# Mutations in a minibinder against a Rosaceae pentatricopeptide repeat-containing protein

The target was a pentatricopeptide repeat-containing protein from Rosaceae: MLQMRPLSSVIRFNQVLTQVAKLKHYATVIVLNDQMGLLGIGPNAYTLNIIINCFSHLNQIGFGLSVLGKFFNTLIHGFLLQNREADAVGILNKMMESGTCKPNVVTFGTLIKGLCMKGNNTGSIQLLKKMEEAGCKP

The starting binder had 71 residues: SKEKELKEVEKRIDEKQEEGYKFLLRFSDFAFRLAKNATEEMRKEFNEKIKENERYQDEMEKIVKEYVEVQ

Predicted structure:
């Protein structure tokens, strides 16, 4: 069996997201993307760009602080699911440096696990420390 | 042939996807600066980046429709 890239399933999903966005159900798009990730269908660049547009329409020019955190977590998770973990770590580091928003626990855990599986123990330990620093409970 | 046409469209999709990832990385860098100090100039730049995103979505939608029709 020819192993199709996840392109065909992601393409079908993105077509659905596009139609929902055209109906101006922007929050629904974000929820559907979260559910797509839980089902193992990783968002790609097209998906993430649709989602950015939806965040913009939810009346967050410049993204309010609460929405900004969701946006970055969505990006980080999307890059991880596409095996672009170095890019995801870069976004995470900038998010942490800003001090204005926090990655969620699932995103840290997925990043740490992914780095461990690739043998980058130093990177995993650094992220664990950052998770502890950022994960100080409110 | 359909196989050749499909491979060409897939190549265009892959190239456009990489363009999209590069945009996302640039946008994330800008979003951090905006979160730290939102100026009017940066709000204008945010709107321009959103318009760039919309053009990308339109271009990708056209390519994806072509891919689906060939398949």
């Amino acid at each position: 069996m020819l192993q199709m890239r996840p392109l065909s399933s992601v393409i079908r999903f993105n077509q659905v997201l596009t139609q929902v966005a055209k109906l101006k159900h922007y929050a629904t798009v974000i929820v559907l993307n979260d559910q797509m990730g839980l089902l193992g269908i990783g968002p790609n660049a097209y998906t993430l760009n649709i989602i950015i547009n939806c965040f913009s329409h939810l009346n967050q020019i410049g993204f309010g602080l609460s929405v900004l955190g969701k946006f970055f977590n969505t990006l980080i998770h999307g890059f991880l699911l596409q095996n672009r973990e170095a890019d995801a770590v870069g976004i995470l580091n900038k998010m942490m440096e800003s001090g204005t928003c926090k990655p969620n626990v699932v995103t840290f855990g997925t990043l740490i696990k992914g780095l461990c599986m690739k043998g980058n123990n130093t990177g995993s330990i650094q992220l664990l420390k950052k998770m502890e620093e950022a994960g100080c409970k409110p | 042939s359909k196989e050749k046409e499909l491979k060409e469209v897939e190549k265009r999709i892959d190239e456009k996807q990489e363009e999209g990832y590069k945009f996302l990385l640039r946008f994330s860098d800008f979003a951090f600066r905006l979160a730290k100090n939102a100026t009017e100039e940066m709000r204008k730049e945010f709107n321009e980046k959103i318009k760039e995103n919309e053009r990308y979505q339109d271009e990708m939608e056209k390519i994806v429709k072509e891919y689906v029709e060939v398949q």

All structures and effects on binding described here were computed predictions, not measurements.

1. Relative to the starting binder, mutating leucine 34 to phenylalanine and tyrosine 56 to aspartate was predicted to weaken binding. One helix gained an aromatic ring and the other traded one for a charge, but neither design was placed reliably on the target, so contacts could not explain the result.

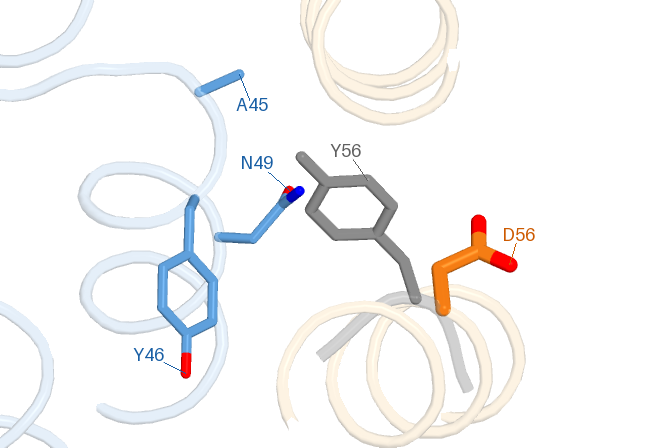
Binder tyrosine 56 (gray) to aspartate (orange), with target Ala45, Tyr46 and Asn49 in blue. In every panel, a dashed line is a polar contact in that particular model; the text goes by what most predictions agree on, which may be fewer bonds.

2. With phenylalanine 23 to tyrosine and glutamate 61 to arginine, the binder's modelled hold on the target loosened. The mutations added a hydroxyl to the first helix and reversed a charge on the second, but the binding geometry remained uncertain.

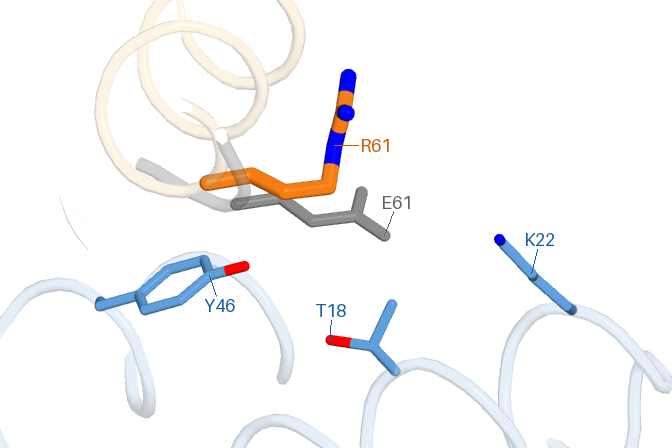
Binder glutamate 61 to arginine, with target Thr18, Lys22 and Tyr46.

3. Mutating leucine 25 to alanine and tyrosine 56 to threonine disfavored predicted binding. Both side chains shrank, possibly leaving less surface to bury, although there was no dependable complex against which to check this.

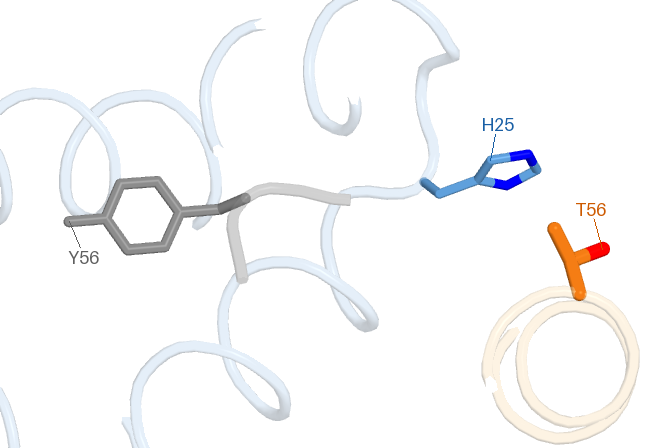
Binder tyrosine 56 to threonine, with the old binder overlaid on the new pose and target His25 drawn.

4. The computed consequence of alanine 31 to leucine and tyrosine 56 to histidine was weakened binding. Contacts again could not be assigned. All three mutants lacking binder Tyr56 had fared worse, hinting that it was useful, though each carried a second mutation.

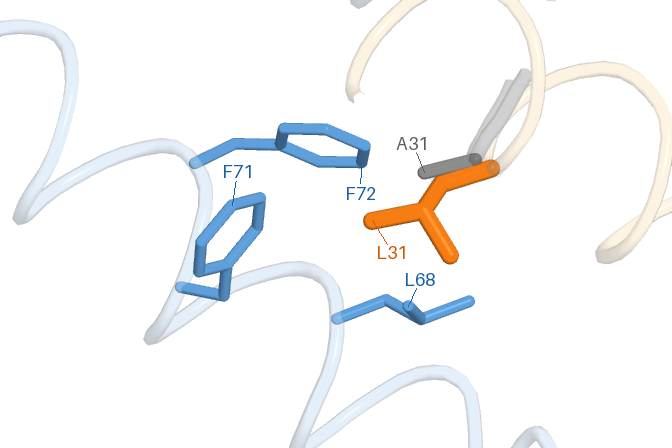
Binder alanine 31 to leucine, with target Leu68, Phe71 and Phe72.

5. Changing serine 28 and glutamate 54 each to aspartate was predicted to weaken binding. One mutation added a charge and the other shortened an acidic side chain. Without a trustworthy pose, the cause stayed open.

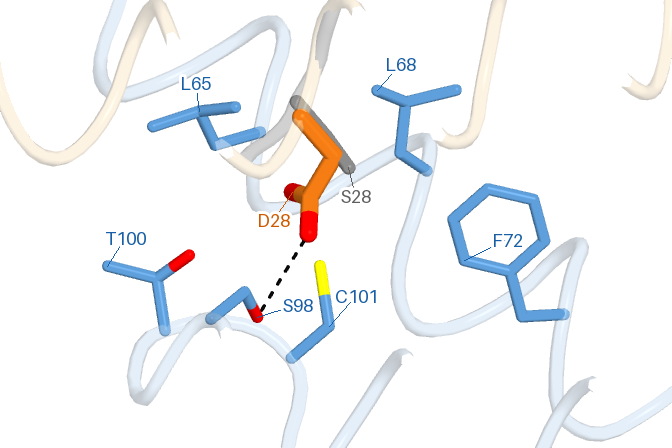
Binder serine 28 to aspartate, with the old binder overlaid on the new pose beside target Leu68, Phe72 and Ser98.

6. Relative to the running best, still the starting design, glutamate 18 to tyrosine with phenylalanine 32 to tyrosine left predicted binding about the same. The two tyrosines did not settle the binder's position and were not retained.

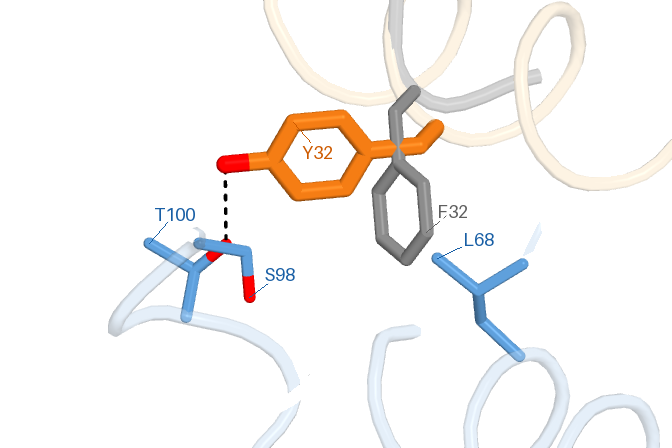
Binder phenylalanine 32 to tyrosine, with the old binder overlaid on the new pose beside target Leu68, Ser98 and Thr100.

7. With alanine 31 to isoleucine and phenylalanine 32 to leucine, the modelled hold tightened greatly. A well-defined interface emerged: binder Ile31 lay against target Phe63, Phe71 and Phe72, while binder Leu32 met target Phe72, Lys94, Met95 and Ser98. Shifting hydrophobic bulk between these neighbors plausibly fitted the first helix to the target's aromatic patch, though neither mutation could be credited alone. This mutant became the running best.

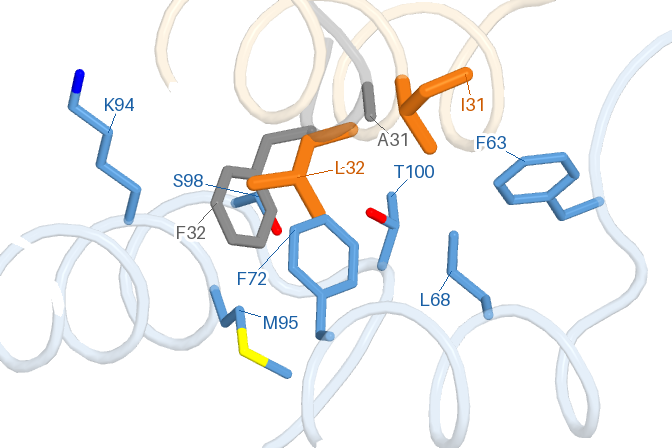
Binder alanine 31 to isoleucine and phenylalanine 32 to leucine, with target Phe63, Phe72, Lys94 and Met95.

8. Mutating leucine 25 to phenylalanine and serine 28 to alanine favored predicted binding. Binder Phe25 kept leucine's contacts with target Phe79, Asp87 and Ile91 and also reached Lys94. Binder Ala28 stayed against target Phe72, a nonpolar neighbor that probably suited it better than it did serine. Elsewhere, binder Phe23 and Ile31 picked up target Ile52 and Leu68, respectively, while binder Tyr21 left target Gln82. Both mutations were carried forward.

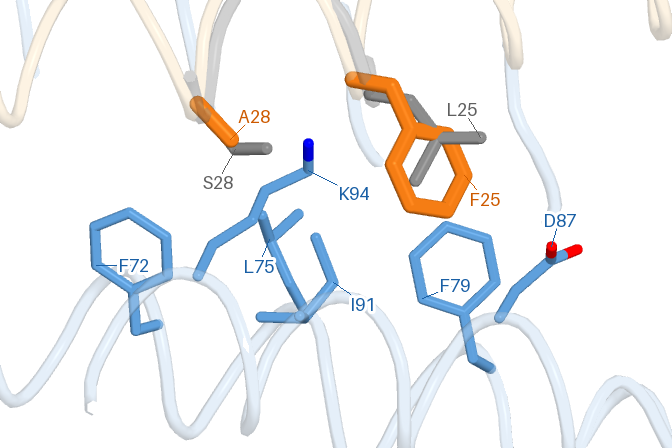
Binder leucine 25 to phenylalanine and serine 28 to alanine, with target Phe72, Phe79, Ile91 and Lys94.

9. The computed consequence of phenylalanine 27 to methionine and glutamine 57 to tyrosine was much weaker binding. Binder Phe27 had bridged target Ile52, Phe63 and Phe71, whereas methionine reached only Ile52. Binder Tyr57 spread across target Thr18, Tyr46, Ile50 and Asn53 but lacked glutamine's hydrogen bond to the target Asn49 backbone. The added packing apparently could not replace the lost aromatic and polar interactions.

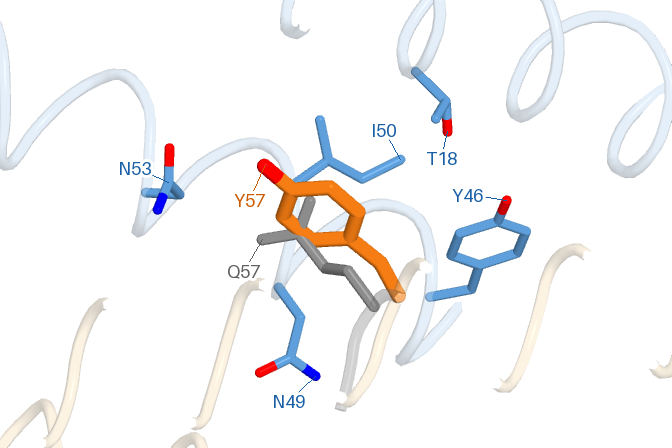
Binder glutamine 57 to tyrosine, with target Thr18, Tyr46, Asn49 and Ile50.

10. Changing tyrosine 21 to valine and leucine 34 to glutamine was predicted to weaken binding severely, and the binder could no longer be placed reliably. Its Tyr21 had rested on target Ala45, Phe79 and Arg84 and hydrogen-bonded to the Ala45 backbone. Its Leu34 had only grazed target Ile61 and Gly62, making the tyrosine the likelier critical loss.

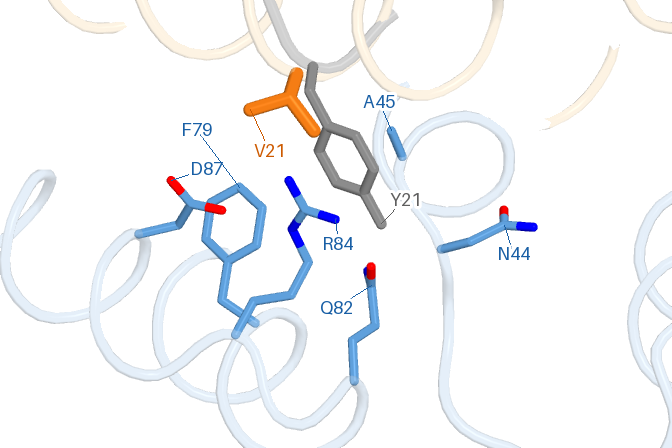
Binder tyrosine 21 to valine, with target Ala45, Phe79 and Arg84.

11. Relative to the running best, leucine 24 to valine with methionine 60 to isoleucine improved predicted binding. Binder residue 24 kept target Ile52 but exchanged Leu48 and Asn49 for Leu75 and Phe79, a more hydrophobic setting that may have suited the compact valine. Binder Ile60, like methionine, lay against target Tyr46. Binder Tyr21 gained target Asn44 and binder Arg43 hydrogen-bonded to the target Ile61 backbone, while binder Glu10 and Val64 left target Leu7 and Gln15, respectively. This mutant became the running best.

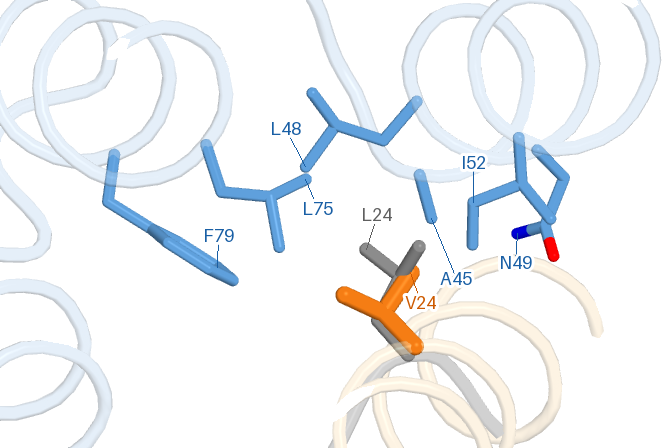
Binder leucine 24 to valine, with target Leu48, Ile52, Leu75 and Phe79.

12. With phenylalanine 27 to glycine and valine 68 to alanine, the modelled hold loosened sharply and the pose became uncertain. Glycine removed the ring that had engaged target Ile52, Phe63 and Phe71, and it tends to destabilize helices. Binder Val68 had merely brushed target Ile11 and Gln15, so probably mattered less.

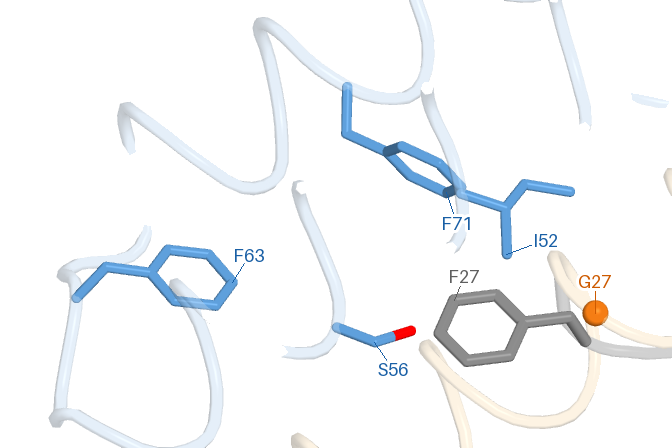
Binder phenylalanine 27 to glycine, with target Ile52, Phe63 and Phe71.

13. Mutating phenylalanine 25 to leucine and tyrosine 67 to histidine strongly disfavored predicted binding, leaving no dependable complex. Binder Phe25 had contacted target Phe79, Asp87, Ile91 and Lys94, and binder Tyr67 had covered target Leu7 and Ile11. The smaller replacements may have loosened both helices at once.

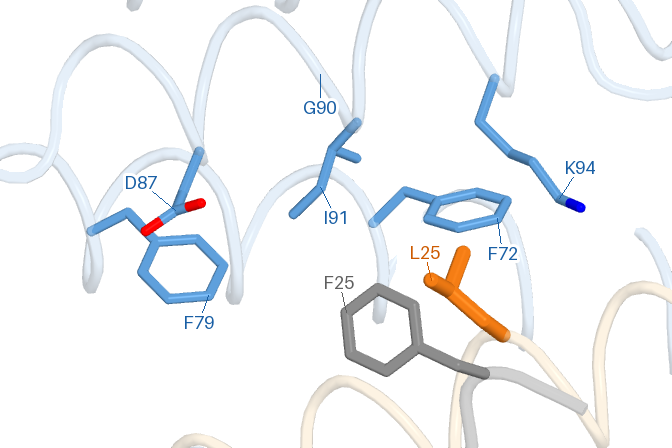
Binder phenylalanine 25 to leucine, with target Phe72, Phe79, Ile91 and Lys94.

14. The computed consequence of glutamine 17 to serine and phenylalanine 25 to leucine was weakened binding. Binder Gln17 had hydrogen-bonded to the backbone of target Ala45 and Tyr46, whereas the shorter serine scarcely reached Ala45. Binder Leu25 lost target Lys94, and binder Phe27 and Ile31 left target Phe63. Since the previous mutant shared Leu25 and fell further, its Tyr67 substitution appeared costlier than this Gln17 substitution.

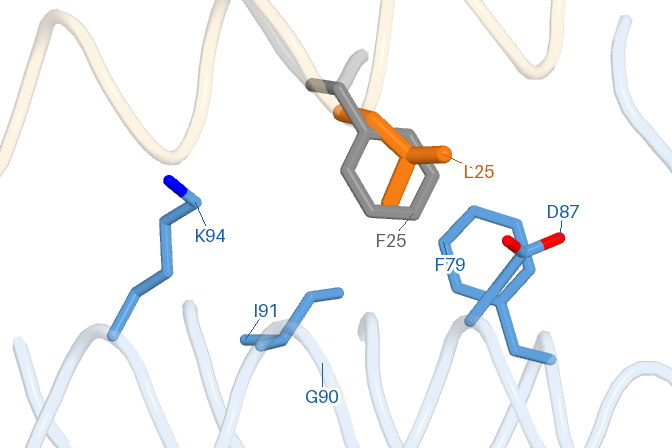
Binder phenylalanine 25 to leucine, with target Phe79, Asp87, Ile91 and Lys94.

15. Changing glycine 20 to serine and tyrosine 56 to leucine was predicted to weaken binding. Binder Ser20 hydrogen-bonded to target Asn49, as the glycine backbone had, but binder Leu56 kept little of tyrosine's packing there. Despite gains elsewhere, binder Gln17, Phe23 and Phe25 lost contacts with target Tyr46, Ile52 and Phe79, respectively, perhaps because serine nudged a closely fitted helix.

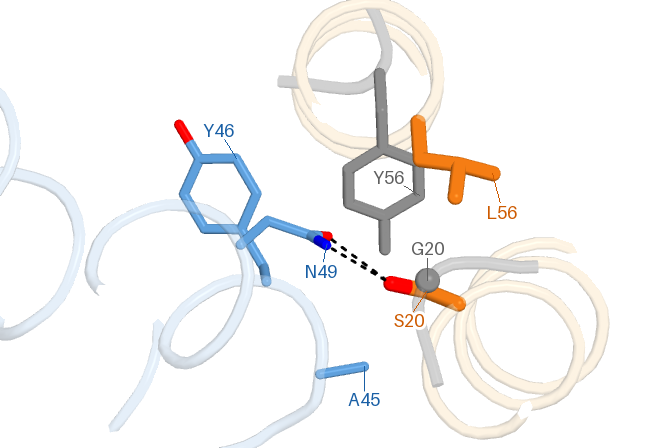
Binder glycine 20 to serine and tyrosine 56 to leucine, with target Ala45, Tyr46 and Asn49.

16. Relative to the running best, leucine 32 to aspartate with asparagine 53 to methionine made predicted binding far worse, and the placement became unreliable. Binder Leu32 had sat among target Leu68, Phe72, Lys94 and Ser98, where burying a charge would probably be costly despite the lysine. Methionine also lacked the amide of binder Asn53, a residue that had hydrogen-bonded to the target Asn49 backbone.

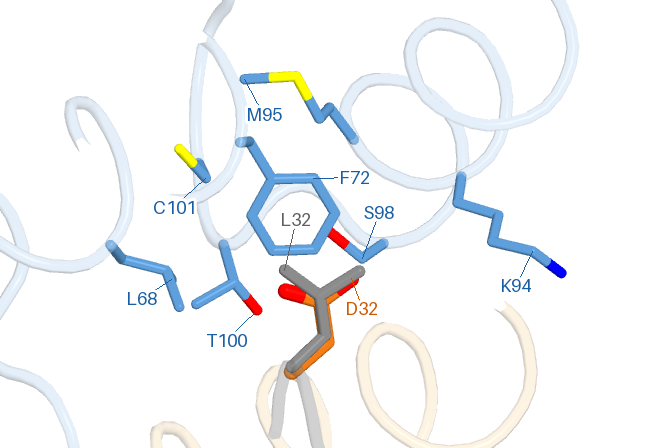
Binder leucine 32 to aspartate, with the mutant overlaid on the earlier pose beside target Leu68, Phe72 and Lys94.

17. With glutamine 17 to asparagine and phenylalanine 25 to tyrosine, the modelled hold loosened. Binder Asn17 still touched target Ala45 but lost glutamine's hydrogen bonds to the target backbone, presumably for lack of reach. Binder Tyr25 traded target Phe79 for Gly90, suggesting that the hydroxyl shifted the ring. The salt bridge between binder Glu61 and target Lys22 also disappeared.

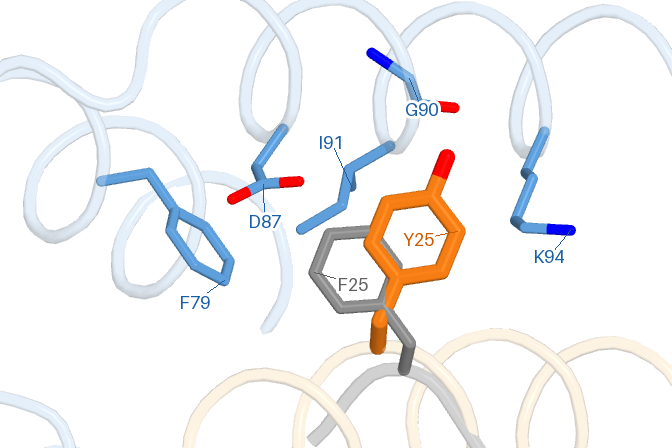
Binder phenylalanine 25 to tyrosine, with target Phe79, Asp87, Gly90 and Ile91.

The best design overall was mutant 11, which carried Val24, Phe25, Ala28, Ile31, Leu32 and Ile60 and was predicted to bind far better than the start, with a confidently modelled interface: SKEKELKEVEKRIDEKQEEGYKFVFRFADFILRLAKNATEEMRKEFNEKIKENERYQDEIEKIVKEYVEVQ

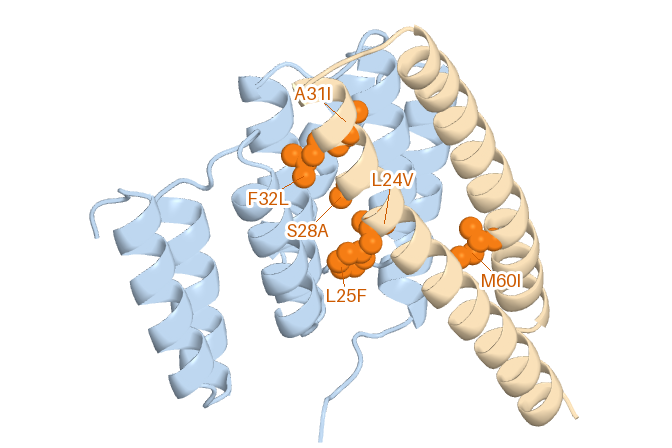
The final complex, with the target pale blue, the binder pale orange and the side chains that differ from the start as orange spheres.

Because mutations came in pairs, preferences at single positions remained inferences. The predictions favored a hydrophobic face on the binder's first helix, set against target Ile52, Phe63, Phe71, Phe72 and Phe79. That face combined aromatic rings (Tyr21, Phe25 and Phe27), small or compact residues (Gly20, Val24 and Ala28) and branched aliphatic side chains (Ile31 and Leu32). Beside it, they favored amides able to reach the target backbone: binder Gln17 for target Ala45 and Tyr46, and binder Asn53 and Gln57 for target Asn49. On the second helix, binder Tyr56, Ile60 and Tyr67 added packing, and binder Glu61 paired with target Lys22. The predictions disfavored mutants that stripped the ring from binder position 21, 25, 27, 56 or 67, shortened Gln17, enlarged Gly20, added a hydroxyl to Phe25, or placed aspartate at position 28 or 32.